# Side-chain substitutions in a minibinder against a Bradyrhizobium DNA-binding protein

The starting design was an 87-residue helical minibinder that lay against a DNA-binding protein from Bradyrhizobium, mainly through its second and third helices.

Target sequence: MSTDTEHAALLEQIAAELRERPHQRNWIAQFRDCEALPLSRAAEIAGADPETIRRWCVAAEHTDRPLGYLVGGLWLVDMPELMRQLETRRGERACRAAEARLEKYREQQSIALLGCATA

Starting binder sequence: SKEEFVEIVKEIVKKAEEENIVEFVVEGEKKRYNLKNISEEELLDFMLDFTELSIEMYKEKGVSGEFLHYATMQIFKFVIKIAEENN

Here is the predicted structure of the unmutated complex.
């Protein structure tokens, strides 16, 4: 399955929801402190089955500390929170391994923004 | 191209930091947002317009969807923080 297509589908769904502006979703708060990835990539970084991550997202939905956000039928996973839940659920070693994969992912994807943001 | 998108992002970041202004062109229309005292509705308008630019880059310029998605999230975070620092 193409990761590009999954990410593009999420962009389309984000646009659709921003047009509709459902009043119960606080988009500004969601993006202020959130580093979010689609379910398949989040699971790959976590070293976990995507279904496991999805179940965690569902369980935390509508709580005061959600793991992910459902956007047009697609899960967008809060990666810092996933790292915290991995430590709790699977221990420090699993968390450190996932954090290392997340850092590699950040490095791979962030060249343009790091170049732009550096003052 | 990816390089075209990167230059757009660089200009957005520079103006946002130096002038508290975000400007870009999407669907042939120039968009401009003043981050000083920007309302939540205006921030959402910015987020929609920039997402549309990213979709345009994917569909019309062949830029990687994963790169665009990641960059879009980072730009959202960056602009929101500047707006909050200035209000």

The binder's Met47, Leu48, Thr51 and Ile55, on helix 2, covered a nonpolar strip including the target's Leu11, Ala15 and Leu18. Alongside, binder Glu52 and Lys59 paired with target Arg19 and Glu12. Helix 3 ran from the target's Asp4 and His7 to its Phe31 and Arg32, also touching the C-terminal helix.

All structures and binding effects described here were computed, not measured in a laboratory. Each round modified the best design so far, called the parent sequence.

## Round 1: H69I + Q74G

The binder with H69I + Q74G was a predicted hit comparable to the parent sequence. Ile69 kept the histidine's contacts with target His7 and Leu11 and added Leu10, while binder position 74 had no lasting contact as either residue. The extra nonpolar packing brought no net gain, and the pair was dropped.

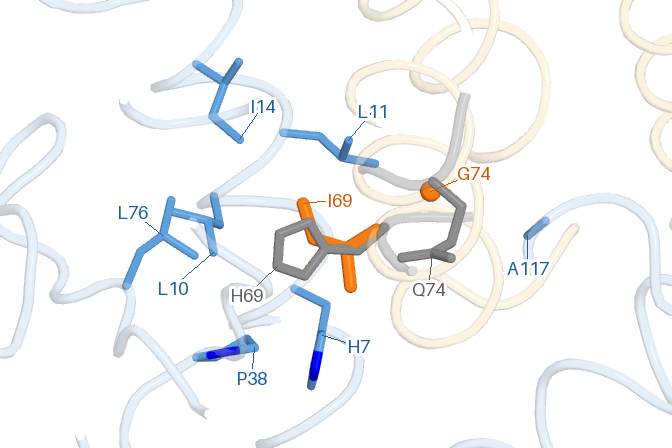
H69I + Q74G near target His7, Leu10 and Leu11, with old side chains in gray, new ones in orange and target residues in blue. Only one of the repeated predictions is pictured each time, with dashes for its possible hydrogen bonds; some don't hold up in repeat predictions, and the text doesn't count them.

## Round 2: L68K + I80T

With L68K + I80T, the predicted interaction was severely undermined. Binder Ile80 had rested against target Ile28, Phe31 and Arg32, but the smaller, polar threonine reached only Arg32. Position 68 grazed the target's Leu11 before and after. Lost hydrophobic cover at 80 was a plausible cause, although the new charge at 68 could also have mattered.

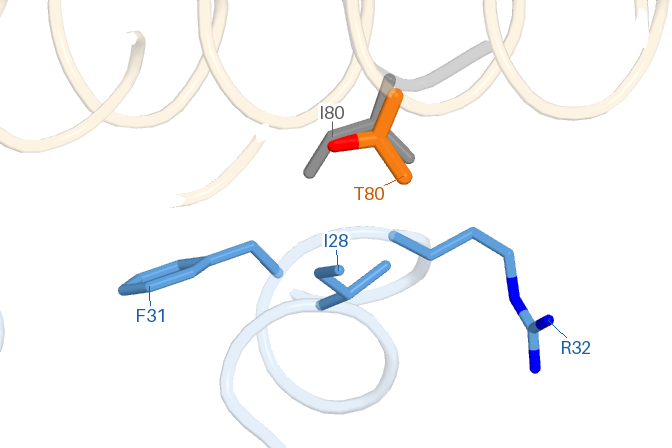
I80T beside target Ile28, Phe31 and Arg32.

## Round 3: V13A + Y70G

The V13A + Y70G variant was no different from the parent sequence in predicted binding. Glycine gave up the packing of binder Tyr70 against target Tyr105 and Gln109, while Ala13 brushed the target's Leu113 and binder Val9 settled against it. Either the ring contributed little or these contacts compensated. Neither substitution was kept.

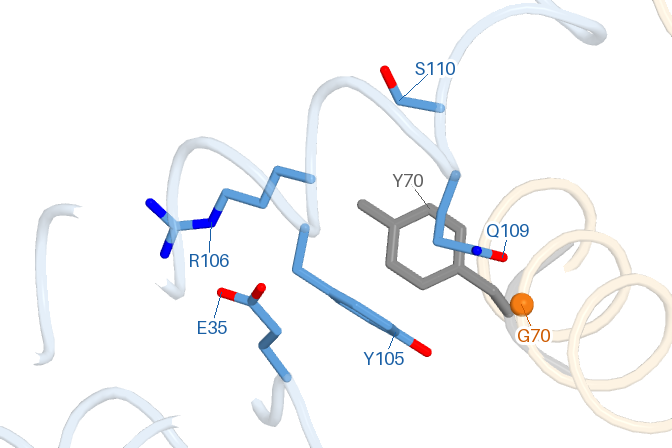
Y70G opposite target Tyr105, Gln109 and Ser110.

## Round 4: L44E

All told, the L44E variant was predicted to bind the target no differently. Binder Leu44 had leaned on target Arg21 and Trp27, whereas glutamate formed a hydrogen bond with target His23. Binder Asp45 also lost its salt bridge to that arginine. This edge of the site apparently accepted either polar or nonpolar contacts, and leucine stayed.

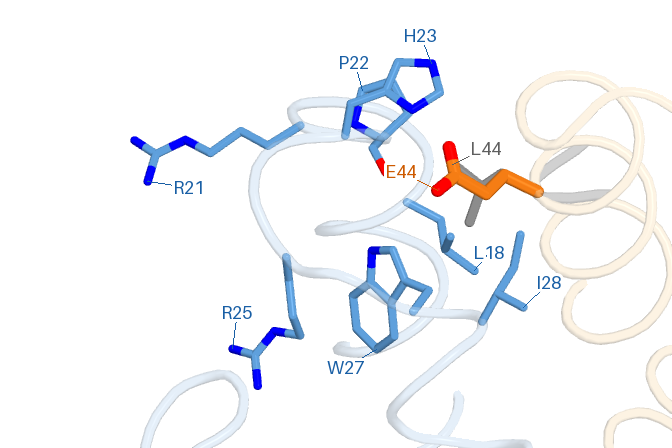
L44E among target Arg21, His23 and Trp27.

## Round 5: I55E + L68K + K77D

I55E + L68K + K77D, when placed in the parent sequence, shifted predicted binding very unfavorably. The variant could not be positioned reliably, so its contacts were unknown. Binder Ile55 had packed against target Leu11 and Glu12, where a glutamate would put charge beside both a nonpolar residue and another acid. Binder Leu68 and Lys77 had met the target only lightly, and no single substitution could be blamed.

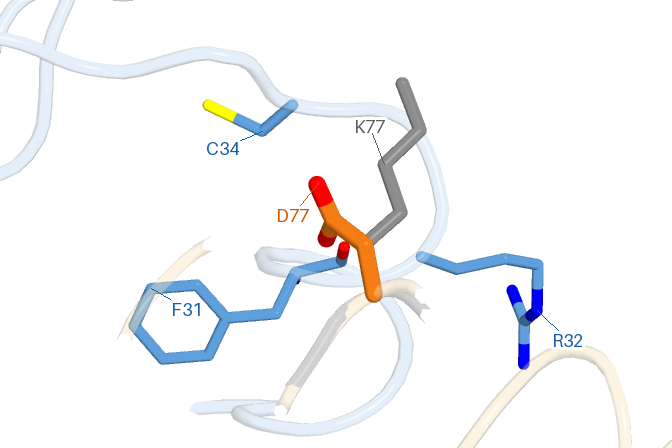
K77D near target Phe31 and Arg32, with the variant superimposed on the earlier design's pose.

## Round 6: H69N + F76I + E85A

The binder with H69N + F76I + E85A was a stronger predicted hit and became the parent sequence. Asn69 still met target His7 and Leu11, Ile76 took over the contact with target Phe31, and position 85 stayed clear of the interface. Binder Met47 gained target Trp27 and Ile28, and binder Lys77 settled on target Arg32. A smaller residue at 76 may have let the surfaces fit more closely, but the credit belonged to the set.

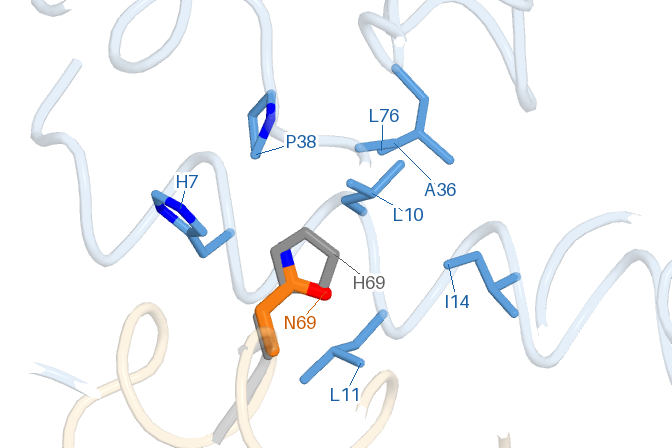
H69N beside target His7, Leu10 and Leu11.

## Round 7: L48F

Under L48F, the modelled interaction was undisturbed. Phenylalanine lay on target Ala15, Leu18 and Arg19, just as leucine had. The patch evidently had room for a ring but offered it no new partner, and leucine was retained.

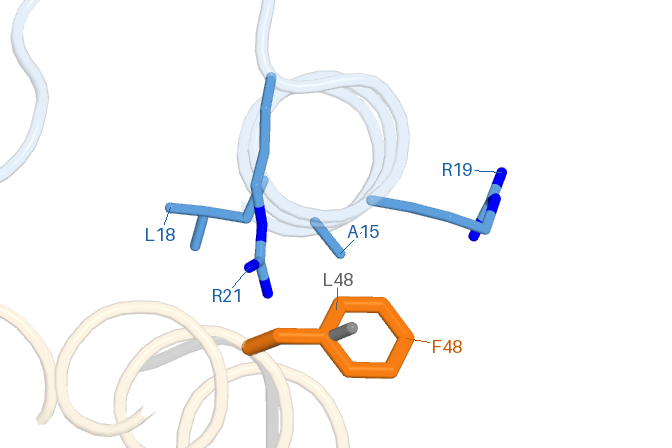
L48F over target Ala15, Leu18 and Arg19.

## Round 8: K2L

The K2L variant was a weaker predicted binder than the parent sequence. Lys2, on binder helix 1, had only skimmed the target's Ala112, and leucine made no persistent contact. So marginal a change in contacts did not explain the loss.

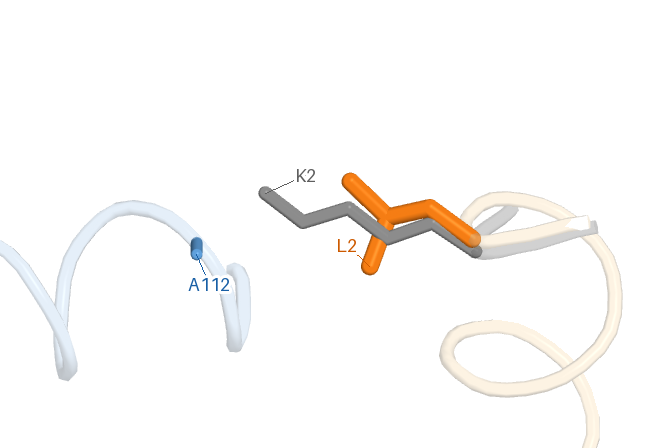
K2L near target Ala112.

## Round 9: F67W + E84W

Overall, the F67W + E84W variant was expected to bind the target more weakly. Binder Trp67 retained the phenylalanine's contacts with target Ala112 and Leu113, although binder Tyr70 slipped off target Ser110. Trp84 scarcely reached the target's Arg32, with which glutamate had formed a salt bridge. Either the added bulk or the missing charge could have been responsible.

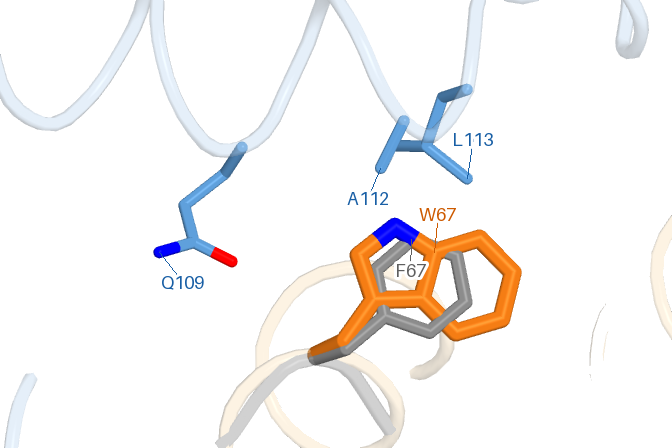
F67W against target Gln109, Ala112 and Leu113.

## Round 10: E84G

E84G left predicted binding where it was and was not adopted. Glycine abolished both the packing and the salt bridge between binder position 84 and target Arg32. That ion pair therefore seemed dispensable, which made tryptophan bulk, at one position or both, the likelier problem in round 9.

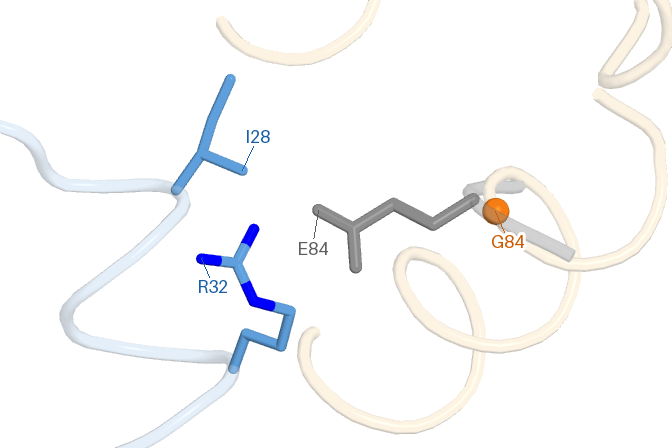
E84G near target Ile28 and Arg32.

## Round 11: L48E + A71L + E84S

The binder with L48E + A71L + E84S was a weaker predicted hit than the parent sequence. Glu48 gained salt bridges to target Arg19 and Arg21 but left Ala15. Binder Ala71 had nestled against target Leu113; leucine lost that contact, as did binder Phe67, and only grazed target Cys116. Ser84 let go of target Arg32, but since glycine had been tolerated there, charge at 48 or crowding at 71 was more suspect.

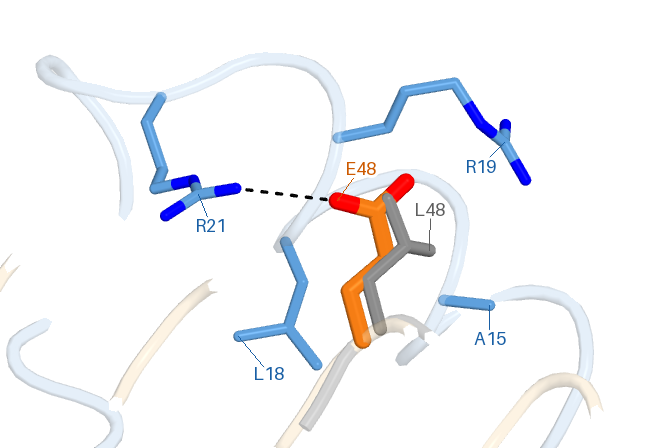
L48E among target Ala15, Leu18, Arg19 and Arg21.

## Round 12: D49P + F67M

Owing to D49P + F67M, the computed interaction was reinforced, and both substitutions entered the parent sequence. Binder Met67 kept target Leu113 while releasing Ala112, and binder Val6 joined it on that leucine. Position 49 had no sustained target contact before or after. Flexible methionine may have made room for helix 1, or proline, which usually disturbs a helix, may have adjusted helix 2. The two effects were not separated.

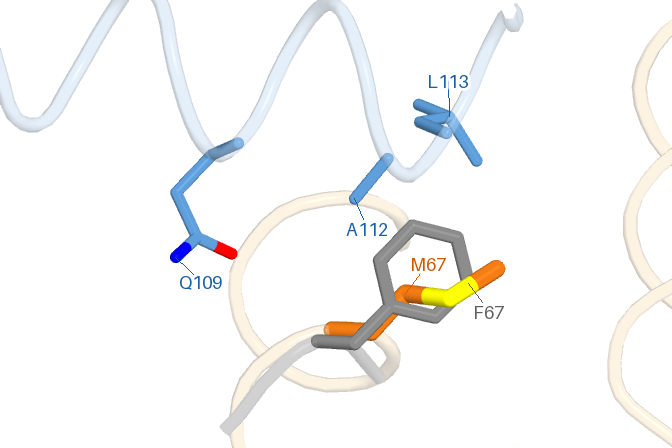
F67M beside target Gln109, Ala112 and Leu113.

## Round 13: L68Y

The L68Y variant was a weaker predicted binder than the parent sequence. Like leucine, tyrosine hardly touched the target's Leu11. Elsewhere, binder Val9 lost target Leu113, while binder Asn69 gained a hydrogen bond to the backbone of target His7. Both earlier variants carrying Lys68 had also fared poorly, suggesting that Leu68 supported the binder's own helix packing.

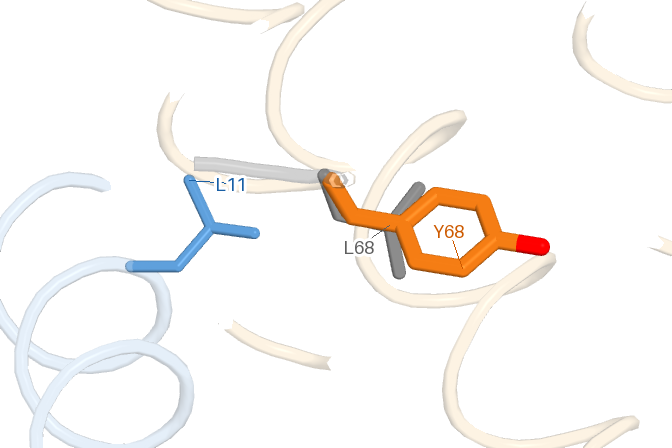
L68Y near target Leu11.

## Round 14: E41Q + L68Y

Taken as a whole, the E41Q + L68Y variant was predicted to bind much more weakly. Binder Glu41 had formed a hydrogen bond with target His23, which glutamine only brushed. Tyr68 again stayed at the fringe of target Leu11, and binder Tyr70 lost its hydrogen bond to target Ser110. The decline exceeded that from L68Y alone, suggesting that the carboxylate at 41 was useful, at least in this background.

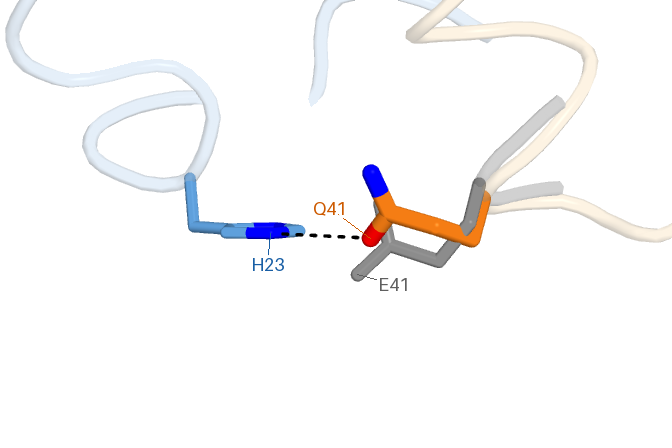
E41Q beside target His23.

## Round 15: Y70F

Y70F, introduced into the parent sequence, did not shift predicted binding. Removing the hydroxyl cost the hydrogen bond to target Ser110, but the ring still lay against the target's Gln109, Ser110 and Leu113. As in round 3, binder position 70 appeared tolerant, and tyrosine remained.

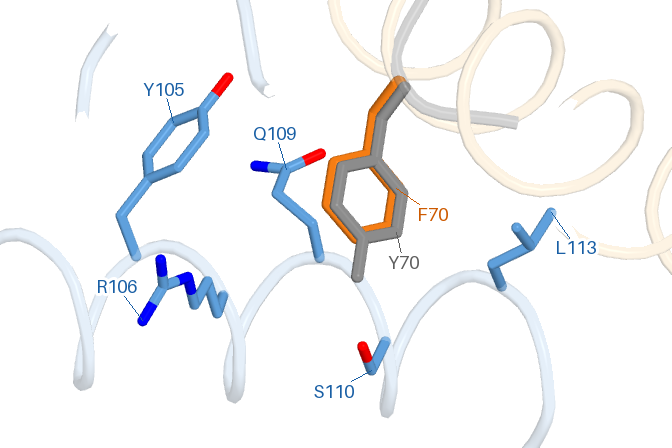
Y70F against target Gln109, Ser110 and Leu113.

## Round 16: K2Q + V9I + M47F

The binder with K2Q + V9I + M47F was a predicted hit on a par with the parent sequence. Phe47 occupied methionine's place among target Leu18, Trp27, Ile28 and Phe31, Ile9 stayed on target Leu113, and Gln2 loosened the contact with target Ala112. The nonpolar replacements largely reproduced the existing packing, and the set was not carried forward.

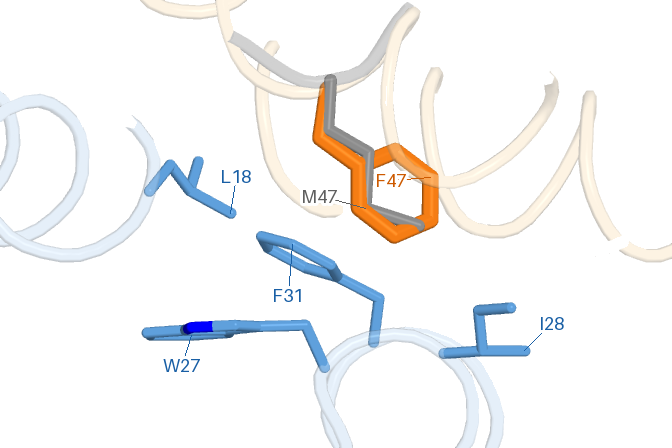
M47F among target Leu18, Trp27, Ile28 and Phe31.

## Round 17: N69F

Due to N69F, the predicted interaction was strengthened, and this variant became the parent sequence. Binder Asn69 had met only target His7 and Leu11. Phenylalanine kept both and extended to the target's Leu10, Pro38 and Leu76. The large nonpolar ring probably filled a hydrophobic pocket that histidine, isoleucine and asparagine had left partly empty.

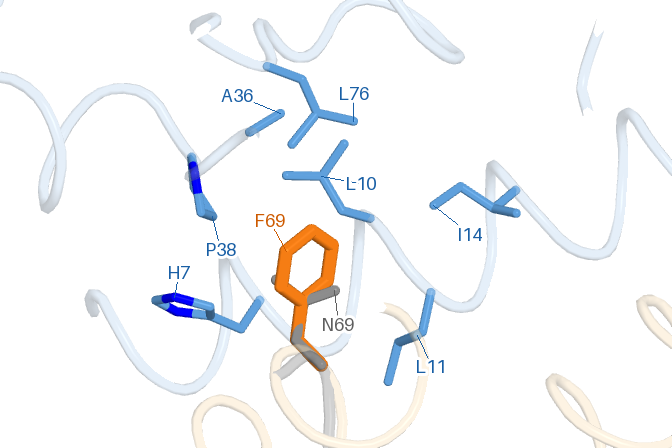
N69F among target His7, Leu10, Leu11, Pro38 and Leu76.

## Round 18: E66Y + F69N

The E66Y + F69N variant was a far weaker predicted binder than the parent sequence. Asn69 withdrew from the pocket and retained only target His7. Binder Tyr66 kept the backbone hydrogen bond to target Asp4, but traded glutamate's salt bridge with target Arg41 and hydrogen bond with target Tyr105 for packing and a hydrogen bond to target Gln109. Undoing round 17 presumably explained part of the loss, and its size suggested that Glu66 mattered too.

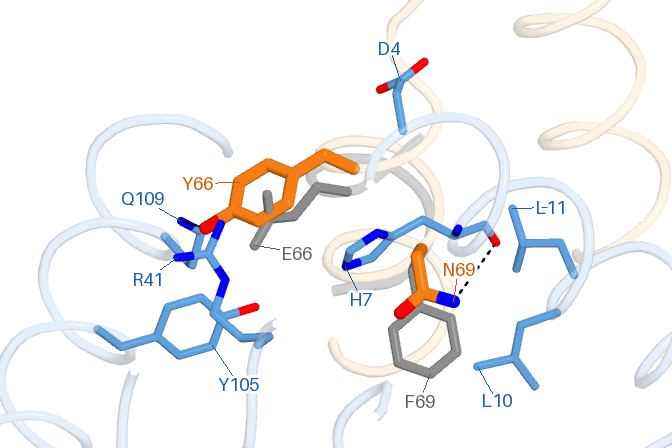
E66Y + F69N near target Asp4, His7, Leu11, Arg41, Tyr105 and Gln109.

## The final design

The best design came from round 17 and differed from the start by D49P + F67M + H69F + F76I + E85A. It was predicted to bind far better than the starting design, with a confidently modelled interface.

Final binder sequence: SKEEFVEIVKEIVKKAEEENIVEFVVEGEKKRYNLKNISEEELLDFMLPFTELSIEMYKEKGVSGEMLFYATMQIIKFVIKIAEANN

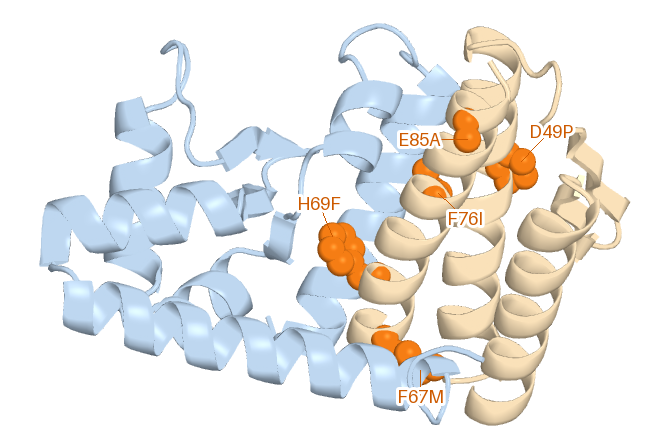
The final complex, with the target in pale blue, the binder in pale orange and side chains that differ from the start as orange spheres.

## What the target asked of a binder

The predictions favored a continuous hydrophobic surface. The clearest preference was for phenylalanine at binder position 69, reaching target Leu10, Pro38 and Leu76. Binder positions 47, 48, 51 and 55 covered the strip from target Leu11 to Ile28, with either an aliphatic or an aromatic residue accepted at 47 and 48. Binder Met73, Ile76 and Ile80 covered the region around target Phe31, while Met67, a small Ala71 and helix 1 enclosed target Leu113.

Around that surface, the predictions favored keeping binder Glu66 opposite target Arg41 and Tyr105, and Glu41 beside target His23, although neither was tested alone. The salt bridges from binder Glu52 and Lys59 persisted but were never probed. Binder positions 44 and 70 were tolerant, and the salt bridge at 84 was expendable.

The predictions argued against replacing binder Leu68, or changing Lys2 to leucine, despite their slight contact with the target. With less certainty, because these substitutions came in combinations, they also disfavored acids at binder positions 48, 55 and 77, threonine at 80, and extra bulk at 67, 71 and 84.